# Reading substitutions in a minibinder against a Pseudomonas DUF3203 protein

The target is a DUF3203 domain-containing protein from an unclassified Pseudomonas.

Target sequence: MPARKQMSLKQMEIHAKALCFDWNEKYPEGTTVDYESTRGSGVTLRAETKGEAFVSSCEAVIFISGVSGYVSVEHCKAVESDAVVA

Starting binder: GREEKEKEIDRLMKEIEEGIRKIYKMVKDPKIRRKALMEVTEASLDILVLWMELFLEENPNVSEEEQDKKFREIKREQRKRIDEVFKEAEKNN

Co-folded model of the target and the binder:
């Protein structure tokens, strides 16, 4: 059987919404993140989030300082001091 | 189908609960413990997705507003279950 996992547009949207909801509960606006434009590259930009995460084109995205346009939430890692407000 | 997703949800929830209990037993430094607990509970995202897939399969024409309400409802209930595990683990350690 092929190992490739297929996701429908609905499944991708559901996943993106869940990511946004989870991110926004954990991290307020202005949270410091390390952003990797190429995931796994080790090349990061430290920035602050501008506003909440939201869904665009079935992807969880967010604005960060120093980048034109929005970036993928999956490419952002929050710096520990701003983590989790349960 | 529904039974398969519910079994996977139960499996994931048990893994989270077990992970929380292990971390409270093994990790005493509050900063390290908090970081480890955050990593374990990240699996709750998969649970949220599975519940929403089930909801949408059974309710294919619900509005965006109803979907958002359901997301919040599911997350709230999930948080209650996880908080109960935290309280028990904290009490026992």
């Amino acid at each position: 059987m092929p190992a490739r996992k297929q996701m429908s547009l609905k499944q991708m949207e559901i996943h993106a919404k869940a990511l946004c909801f989870d991110w926004n509960e954990k991290y307020p606006e202005g949270t410091t993140v390390d952003y990797e434009s190429t995931r796994g590259s080790g090349v990061t930009l430290r920035a602050e989030t501008k506003g909440e995460a939201f869904v665009s084109s079935c992807e969880a995205v967010i604005f960060i300082s120093g980048v034109s346009g929005y970036v993928s939430v999956e490419h952002c890692k929050a710096v520990e001091s701003d983590a989790v407000v349960a | 189908g529904r039974e398969e997703k519910e079994k996977e949800i139960d499996r994931l929830m048990k893994e989270i609960e077990e992970g929380i209990r292990k971390i409270y037993k093994m990790v005493k430094d509050p900063k390290i413990r908090r970081k480890a607990l955050m990593e374990v509970t990240e699996a709750s995202l998969d649970i949220l997705v599975l519940w929403m897939e089930l909801f949408l399969e059974e309710n294919p024409n619900v509005s965006e507003e109803e979907q958002d309400k359901k997301f919040r409802e599911i997350k709230r209930e999930q948080r209650k279950r996880i908080d109960e595990v935290f309280k028990e683990a904290e009490k026992n350690n």

All structures and effects on binding below are computed estimates, and none has been tested by experiment.

## 1. Binder positions 48, 52 and 53

Under Leu48Met, Met52Asn and Glu53Asp, predicted affinity for the target goes down. All three lie in the binder's second helix. In the parent, here the starting design, Leu48 packs against target Ala18, Met52 grazes target Ile14, and Glu53 grazes target Gln11 and Ile14. The variant has no reliable modeled placement, so its contacts cannot be read, and the parent stays.

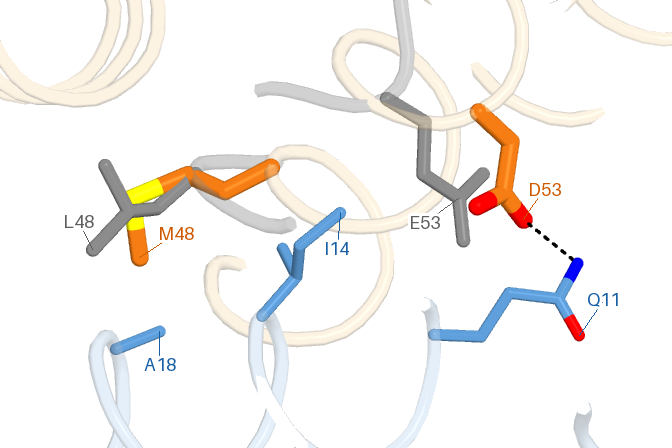
Glu53Asp and Leu48Met near target Gln11, Ile14 and Ala18, with old side chains gray, new ones orange and target residues blue. Here and below, any dashes link polar atoms that lie close in one sampled model; the text counts only contacts that most of the models share.

## 2. Binder positions 31 and 52

A first look at Lys31Val with Met52Asn suggests weaker predicted binding. Lys31 has no lasting target contact, and the variant does not dock convincingly. Asn52 again brings a polar amide toward the hydrocarbon of target Ile14, a plausible mismatch, though neither variant tests it alone.

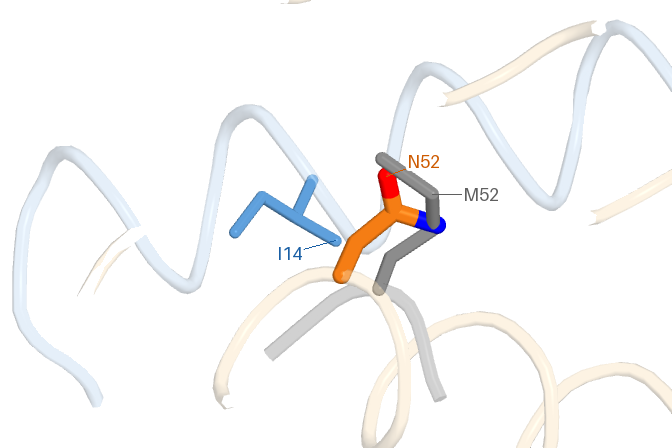
Met52Asn beside target Ile14.

## 3. Binder positions 42 and 72

In the presence of Glu42Val and Arg72Lys, modeled binding appears diminished. Glu42 only brushes target Lys26, while Arg72, in the third helix, rests on target Phe21. Lysine keeps the charge but lacks arginine's flat guanidinium group, which suits aromatic rings. With no trustworthy pose, that explanation remains a guess.

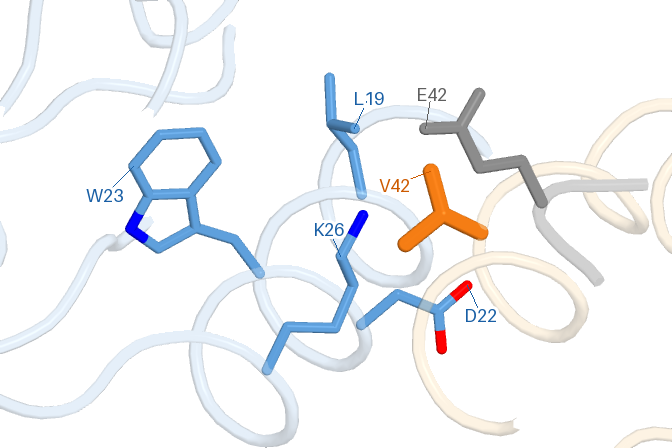
Glu42Val near target Leu19, Asp22, Trp23 and Lys26.

## 4. Binder positions 34, 35 and 52

With Arg34Phe, Lys35Leu and Met52Val, the binder is expected to bind less tightly. In the parent these residues make only glancing contact with target Val84, Glu80 and Ile14, respectively. Such marginal contacts do not explain the loss, and the variant's placement is uncertain. The starting design remains the parent.

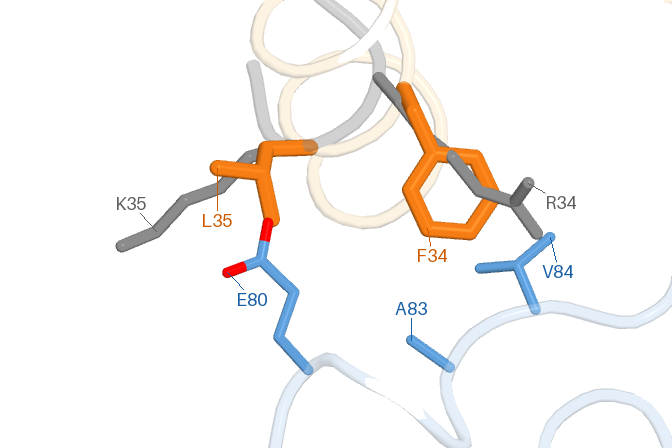
Lys35Leu and Arg34Phe, laid onto the parent's pose, near target Glu80, Ala83 and Val84.

## 5. Binder positions 38 and 82

The Met38Gln, Ile82His variant's predicted affinity probably stays level with the parent's. Like the methionine, Gln38 skims target Tyr27, and it also brushes target Ser81. Position 82 has no steady contact either way. Binder Lys75 stops packing against target Glu25, at no evident net cost. Neither substitution is kept.

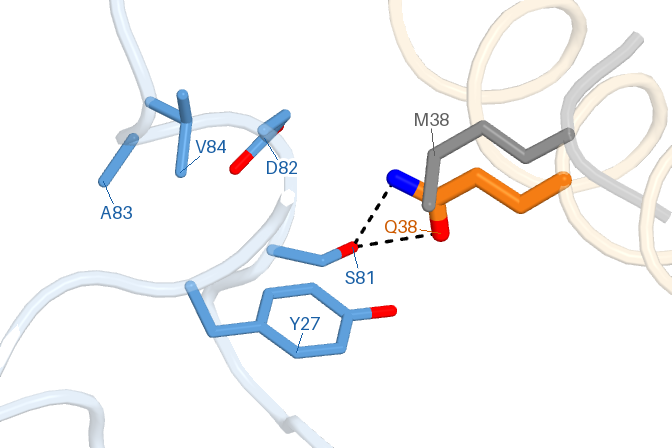
Met38Gln near target Tyr27, Ser81, Asp82, Ala83 and Val84.

## 6. Binder positions 48 and 71

Under Leu48Phe and Phe71Tyr, computed affinity goes down. In the parent, Leu48 and Phe71 both meet target Ala18, and Phe71 also lies against target Ile14 and Lys17. A new ring and an added hydroxyl may crowd this shared patch, but there is no dependable pose to confirm it.

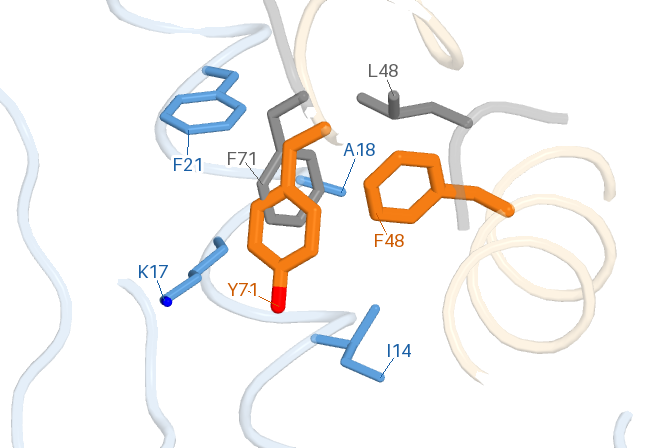
Phe71Tyr and Leu48Phe near target Ile14, Lys17, Ala18 and Phe21.

## 7. Binder positions 38, 71 and 75

At first look, Met38Arg, Phe71Ile and Lys75Met seem to help predicted binding greatly. Arg38 replaces a faint touch on target Tyr27 with a salt bridge to target Glu80. Ile71 keeps the phenylalanine's partners, target Ile14, Lys17 and Ala18, and adds Phe21. Met75 gives up the lysine's salt bridge to target Asp22 and its contact with Glu25, packing instead against Ala18, Phe21 and Asp22.

The binder also shifts. Its Val49 and Glu53 settle against target Gln11 and its Met52 against Ile14, while Leu45 leaves target Ala18 and Leu56 leaves Ile14. Better nonpolar coverage around target Phe21 is a reasonable inference, although no single substitution can take the credit. This variant becomes the parent.

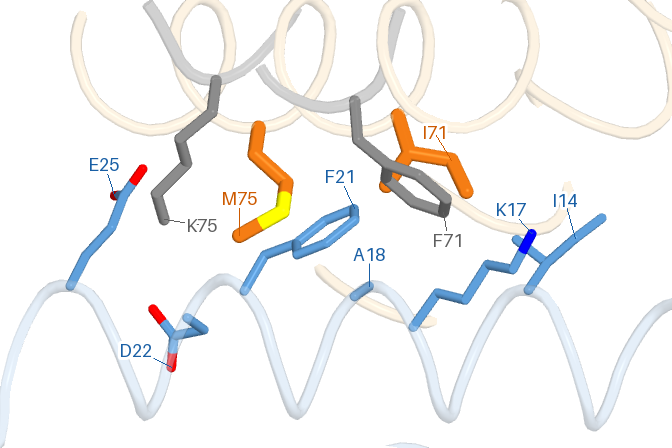
Phe71Ile and Lys75Met against target Ile14, Lys17, Ala18, Phe21, Asp22 and Glu25.

## 8. Binder positions 56 and 72

In the presence of Leu56Ile and Arg72Asn, predicted binding appears diminished. Ile56 preserves the leucine's packing on target Lys10. The short Asn72, however, scarcely reaches target Phe21, and binder Asp68 loses that ring too. Uncovering Phe21 is the likelier cost. Variant 7 remains the parent.

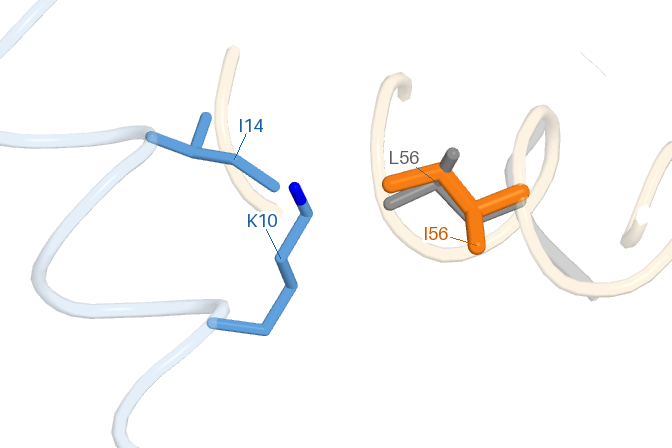
Leu56Ile beside target Lys10 and Ile14.

## 9. Binder positions 34, 54 and 71

With Arg34Glu, Leu54Glu and Ile71Phe, the binder is expected to bind far less tightly. Arg34 had formed a salt bridge with target Glu80; Glu34 puts a like charge there, and the bridge from binder Arg38 disappears as well. Position 54 stays clear of the target. Phe71 loses target Ile14, which binder Val49 picks up, and binder Leu48 comes off target Ala18. Repulsion and disturbed packing may both contribute.

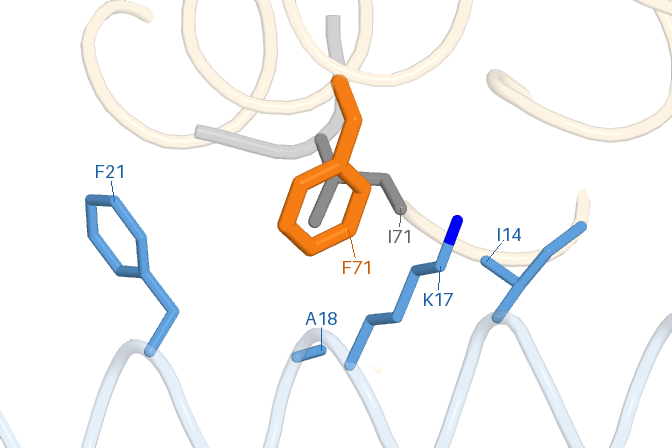
Ile71Phe near target Ile14, Lys17, Ala18 and Phe21.

## 10. Binder positions 64 and 72

The Glu64Leu, Arg72Ile variant's predicted affinity probably sinks far below the parent's. Glu64 sits near the like-charged target Glu13, but it also forms salt bridges with target Lys10 and Lys17. Leucine would remove the attraction along with the repulsion, while Ile72 shortens a side chain that covered target Phe21. No credible pose emerges to show which matters more.

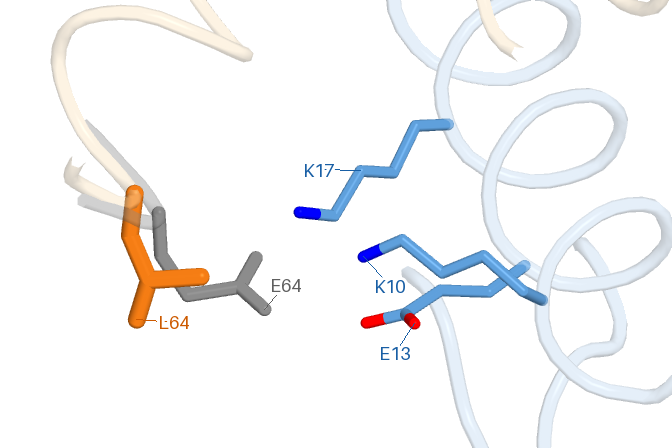
Glu64Leu, laid onto the parent's pose, near target Lys10, Glu13 and Lys17.

## 11. Binder positions 67, 68 and 72

Under Gln67Val, Asp68Asn and Arg72Trp, predicted affinity goes down. Val67 loses the glutamine's hydrogen bond to target Lys10 and only grazes Lys17. Asn68 still packs on target Phe21, but a neutral hydrogen bond replaces the salt bridge to Lys17. Trp72 covers target Phe21 and reaches Glu25, apparently too little to offset the weakened polar contacts.

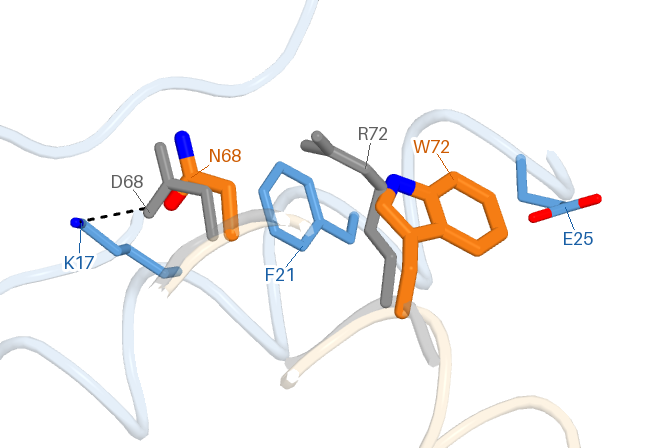
Asp68Asn and Arg72Trp near target Lys17, Phe21 and Glu25.

## 12. Binder positions 45, 72 and 79

A first look at Leu45Arg, Arg72Glu and Arg79Gln points to weaker predicted binding. Arg45 keeps target Leu19, trades His15 for Ala18 and forms a salt bridge with Asp22. Gln79, though, abandons the arginine's bridges to target Asp22 and Glu25. Glu72 still rests on target Phe21, but binder Asp68 no longer does. Removing positive charge opposite this acidic patch plausibly outweighs the new bridge. The parent is still variant 7.

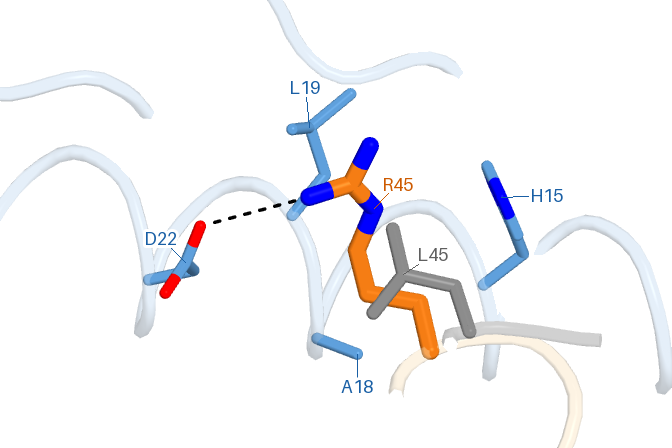
Leu45Arg near target His15, Ala18, Leu19 and Asp22.

## 13. Binder positions 11 and 45

In the presence of Arg11Lys and Leu45Ile, modeled binding appears enhanced. Position 11, in the first helix, has no steady target contact before or after. Ile45 packs against target His15 and Leu19 just as the leucine did. The contacts therefore do not explain the gain, though isoleucine's different branching might fit better. This variant becomes the parent.

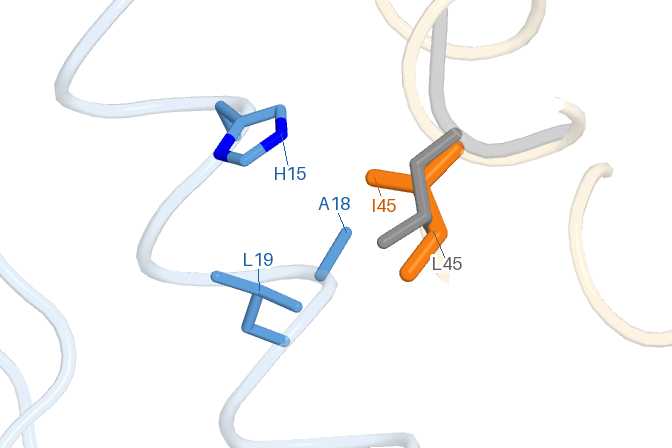
Leu45Ile against target His15, Ala18 and Leu19.

## 14. Binder positions 71 and 78

With Ile71Phe and Gln78Phe, the binder is expected to bind far less tightly. Gln78 has no lasting contact, whereas Ile71 sits among target Ile14, Lys17, Ala18 and Phe21. The variant cannot be placed reliably. Restoring Phe71 has again accompanied a large loss, suggesting that the ring fits poorly here, though it is never tested alone.

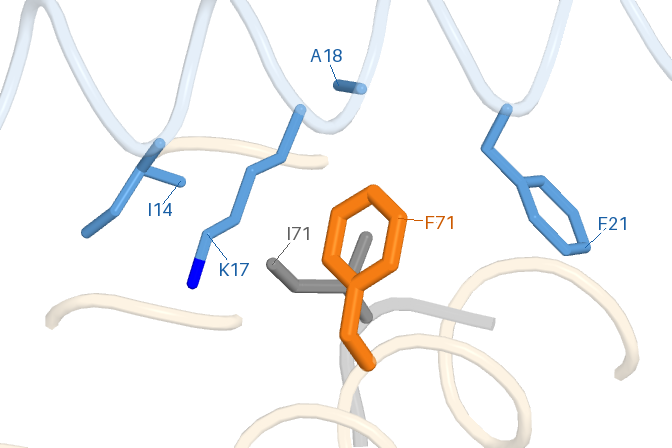
Ile71Phe beside target Ile14, Lys17, Ala18 and Phe21.

## 15. Binder positions 45, 68 and 71

The Ile45Asn, Asp68Arg, Ile71Leu variant's predicted affinity probably falls far below the parent's. No convincing pose is found, so only the parent's contacts offer clues. Asn45 would put a polar group against target Leu19, Arg68 would face target Lys17 with a like charge where a salt bridge stood, and Leu71 would reshape the central packing. Variant 13 remains the parent.

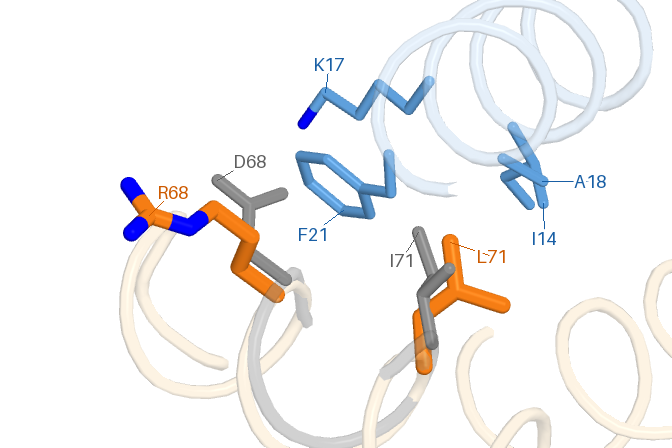
Ile71Leu and Asp68Arg, laid onto the parent's pose, near target Ile14, Lys17, Ala18 and Phe21.

## 16. Binder positions 45, 52 and 53

Under Ile45Trp, Met52Ala and Glu53Ser, predicted affinity goes up. Trp45 keeps target His15 and Leu19 and extends over Ala18 and Asp22. Ala52 still packs on target Ile14 despite its size. Ser53 loses the glutamate's hydrogen bond and packing with target Gln11, merely brushing Gln11 and Ile14.

Elsewhere, binder Glu42 gains a salt bridge to target Arg39 and binder Arg76 gains one to target Glu25, while binder Met75 leaves target Ala18. The broad indole ring is a plausible contributor, but its effect is not isolated. This variant becomes the parent.

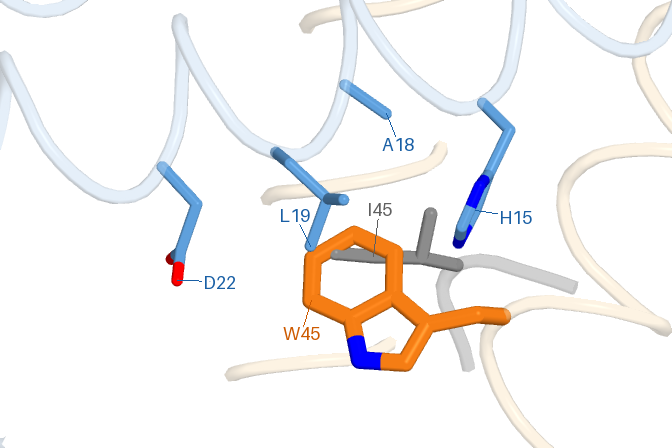
Ile45Trp against target His15, Ala18, Leu19 and Asp22.

## 17. Binder positions 34, 49 and 71

At first look, Arg34Glu, Val49Leu and Ile71Met seem to hurt predicted binding greatly. Arg34 had no steady partner in this parent, but Glu34 approaches the like-charged target Glu80. Leu49 keeps target His15 and loses Gln11. Met71 keeps target Ala18 and gains Lys17, but loses Ile14 and Phe21.

Binder Glu42, Leu48 and Asp68 also lose contacts, and gains at Ser53, Met75 and Arg76 apparently fail to compensate. Flexible methionine may fill the central site less well than isoleucine.

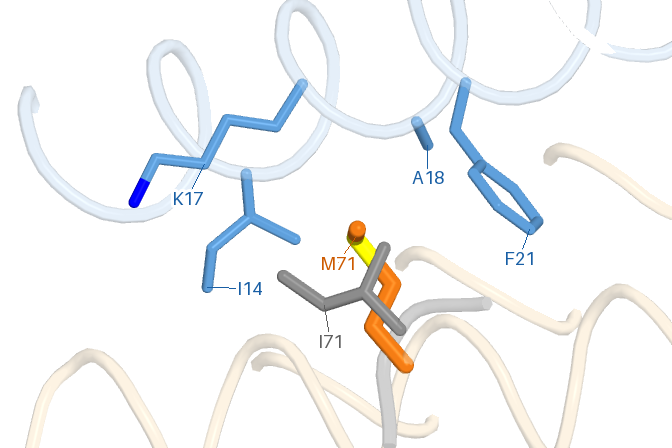
Ile71Met near target Ile14, Lys17, Ala18 and Phe21.

## 18. Binder positions 68 and 79

In the presence of Asp68Val and Arg79His, modeled binding appears greatly diminished. In the parent, Asp68 pairs with target Lys17, and Arg79 with target Asp22 and Glu25. Valine is uncharged, and histidine is shorter than arginine and mostly neutral. Lost salt bridges are a likely cause, though the variant's pose is too uncertain to check.

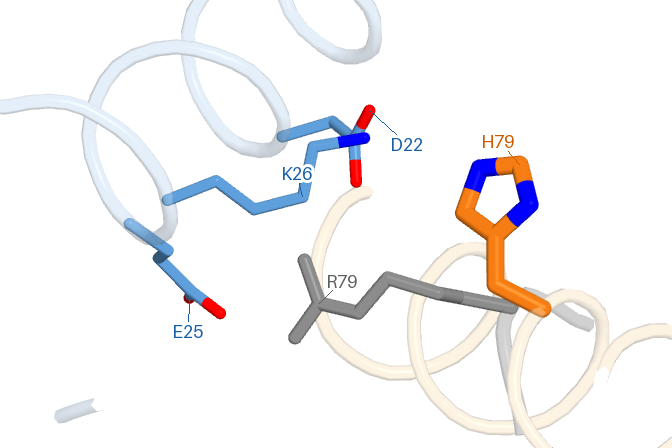
Arg79His, laid onto the parent's pose, near target Asp22, Glu25 and Lys26.

## 19. Binder positions 56 and 68

With Leu56Asp and Asp68Trp, the binder is expected to bind far less tightly. Leu56 only grazes target Lys10 and Ile14. Trp68 puts a bulky neutral ring where aspartate paired with target Lys17 and packed on Phe21, and no reliable pose results. Every variant replacing Asp68 has fared worse, always alongside other substitutions. The parent is unchanged.

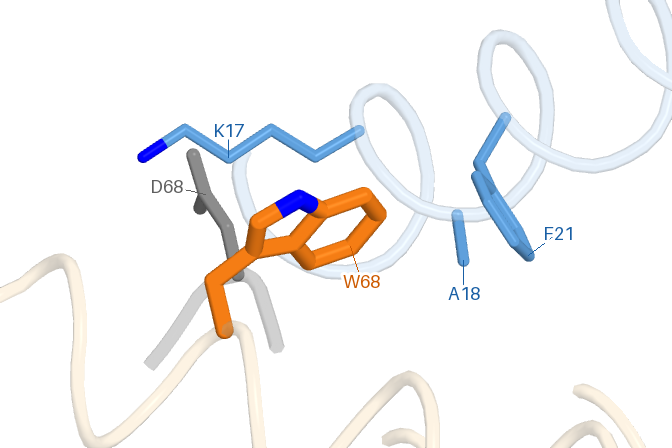
Asp68Trp near target Lys17, Ala18 and Phe21.

## What the target wants from a binder

The best design is variant 16, with a confidently modeled interface and predicted binding far better than at the start. It carries Arg11Lys, Met38Arg, Leu45Trp, Met52Ala, Glu53Ser, Phe71Ile and Lys75Met.

Final binder: GREEKEKEIDKLMKEIEEGIRKIYKMVKDPKIRRKALREVTEASWDILVLWASLFLEENPNVSEEEQDKKIREIMREQRKRIDEVFKEAEKNN

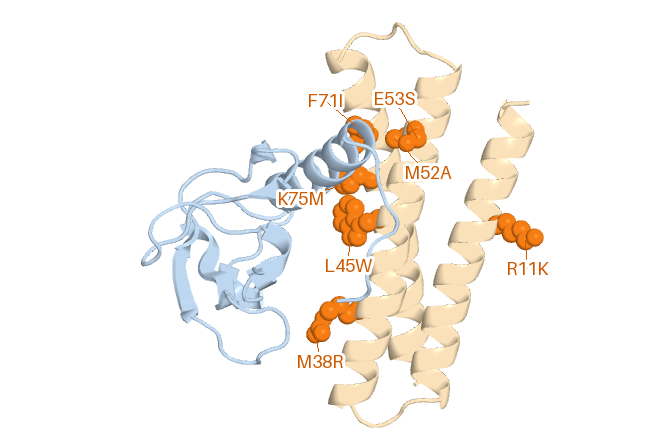
The whole final complex, with the target pale blue, the binder pale orange and side chains that differ from the start shown as orange spheres.

The predictions favor a nonpolar center, built from the binder's second and third helices, over target Ile14, Ala18, Leu19 and Phe21. Binder position 71 does best with compact, branched isoleucine, supported by Met75 and Arg72 on target Phe21. Position 45 suits a hydrophobic side chain as broad as tryptophan. Binder Leu48, Val49 and Ala52 complete the surface against target Ala18, His15 and Ile14.

Around that center, the predictions favor complementary polar groups. Binder Glu64 and Asp68 supply negative charge for target Lys17, and Gln67 hydrogen-bonds to target Lys10. Binder Arg79 pairs with target Asp22 and Glu25, the latter shared with Arg76. Binder Glu42 and Asp46 meet the target's loop residues Arg39 and Arg4.

The models disfavor removing those charges at binder positions 64, 68 and 79, replacing Ile71 or Arg72, and placing glutamate at position 34 near target Glu80. Because every variant combines substitutions, these preferences are inferred from patterns, and no single residue's contribution is established.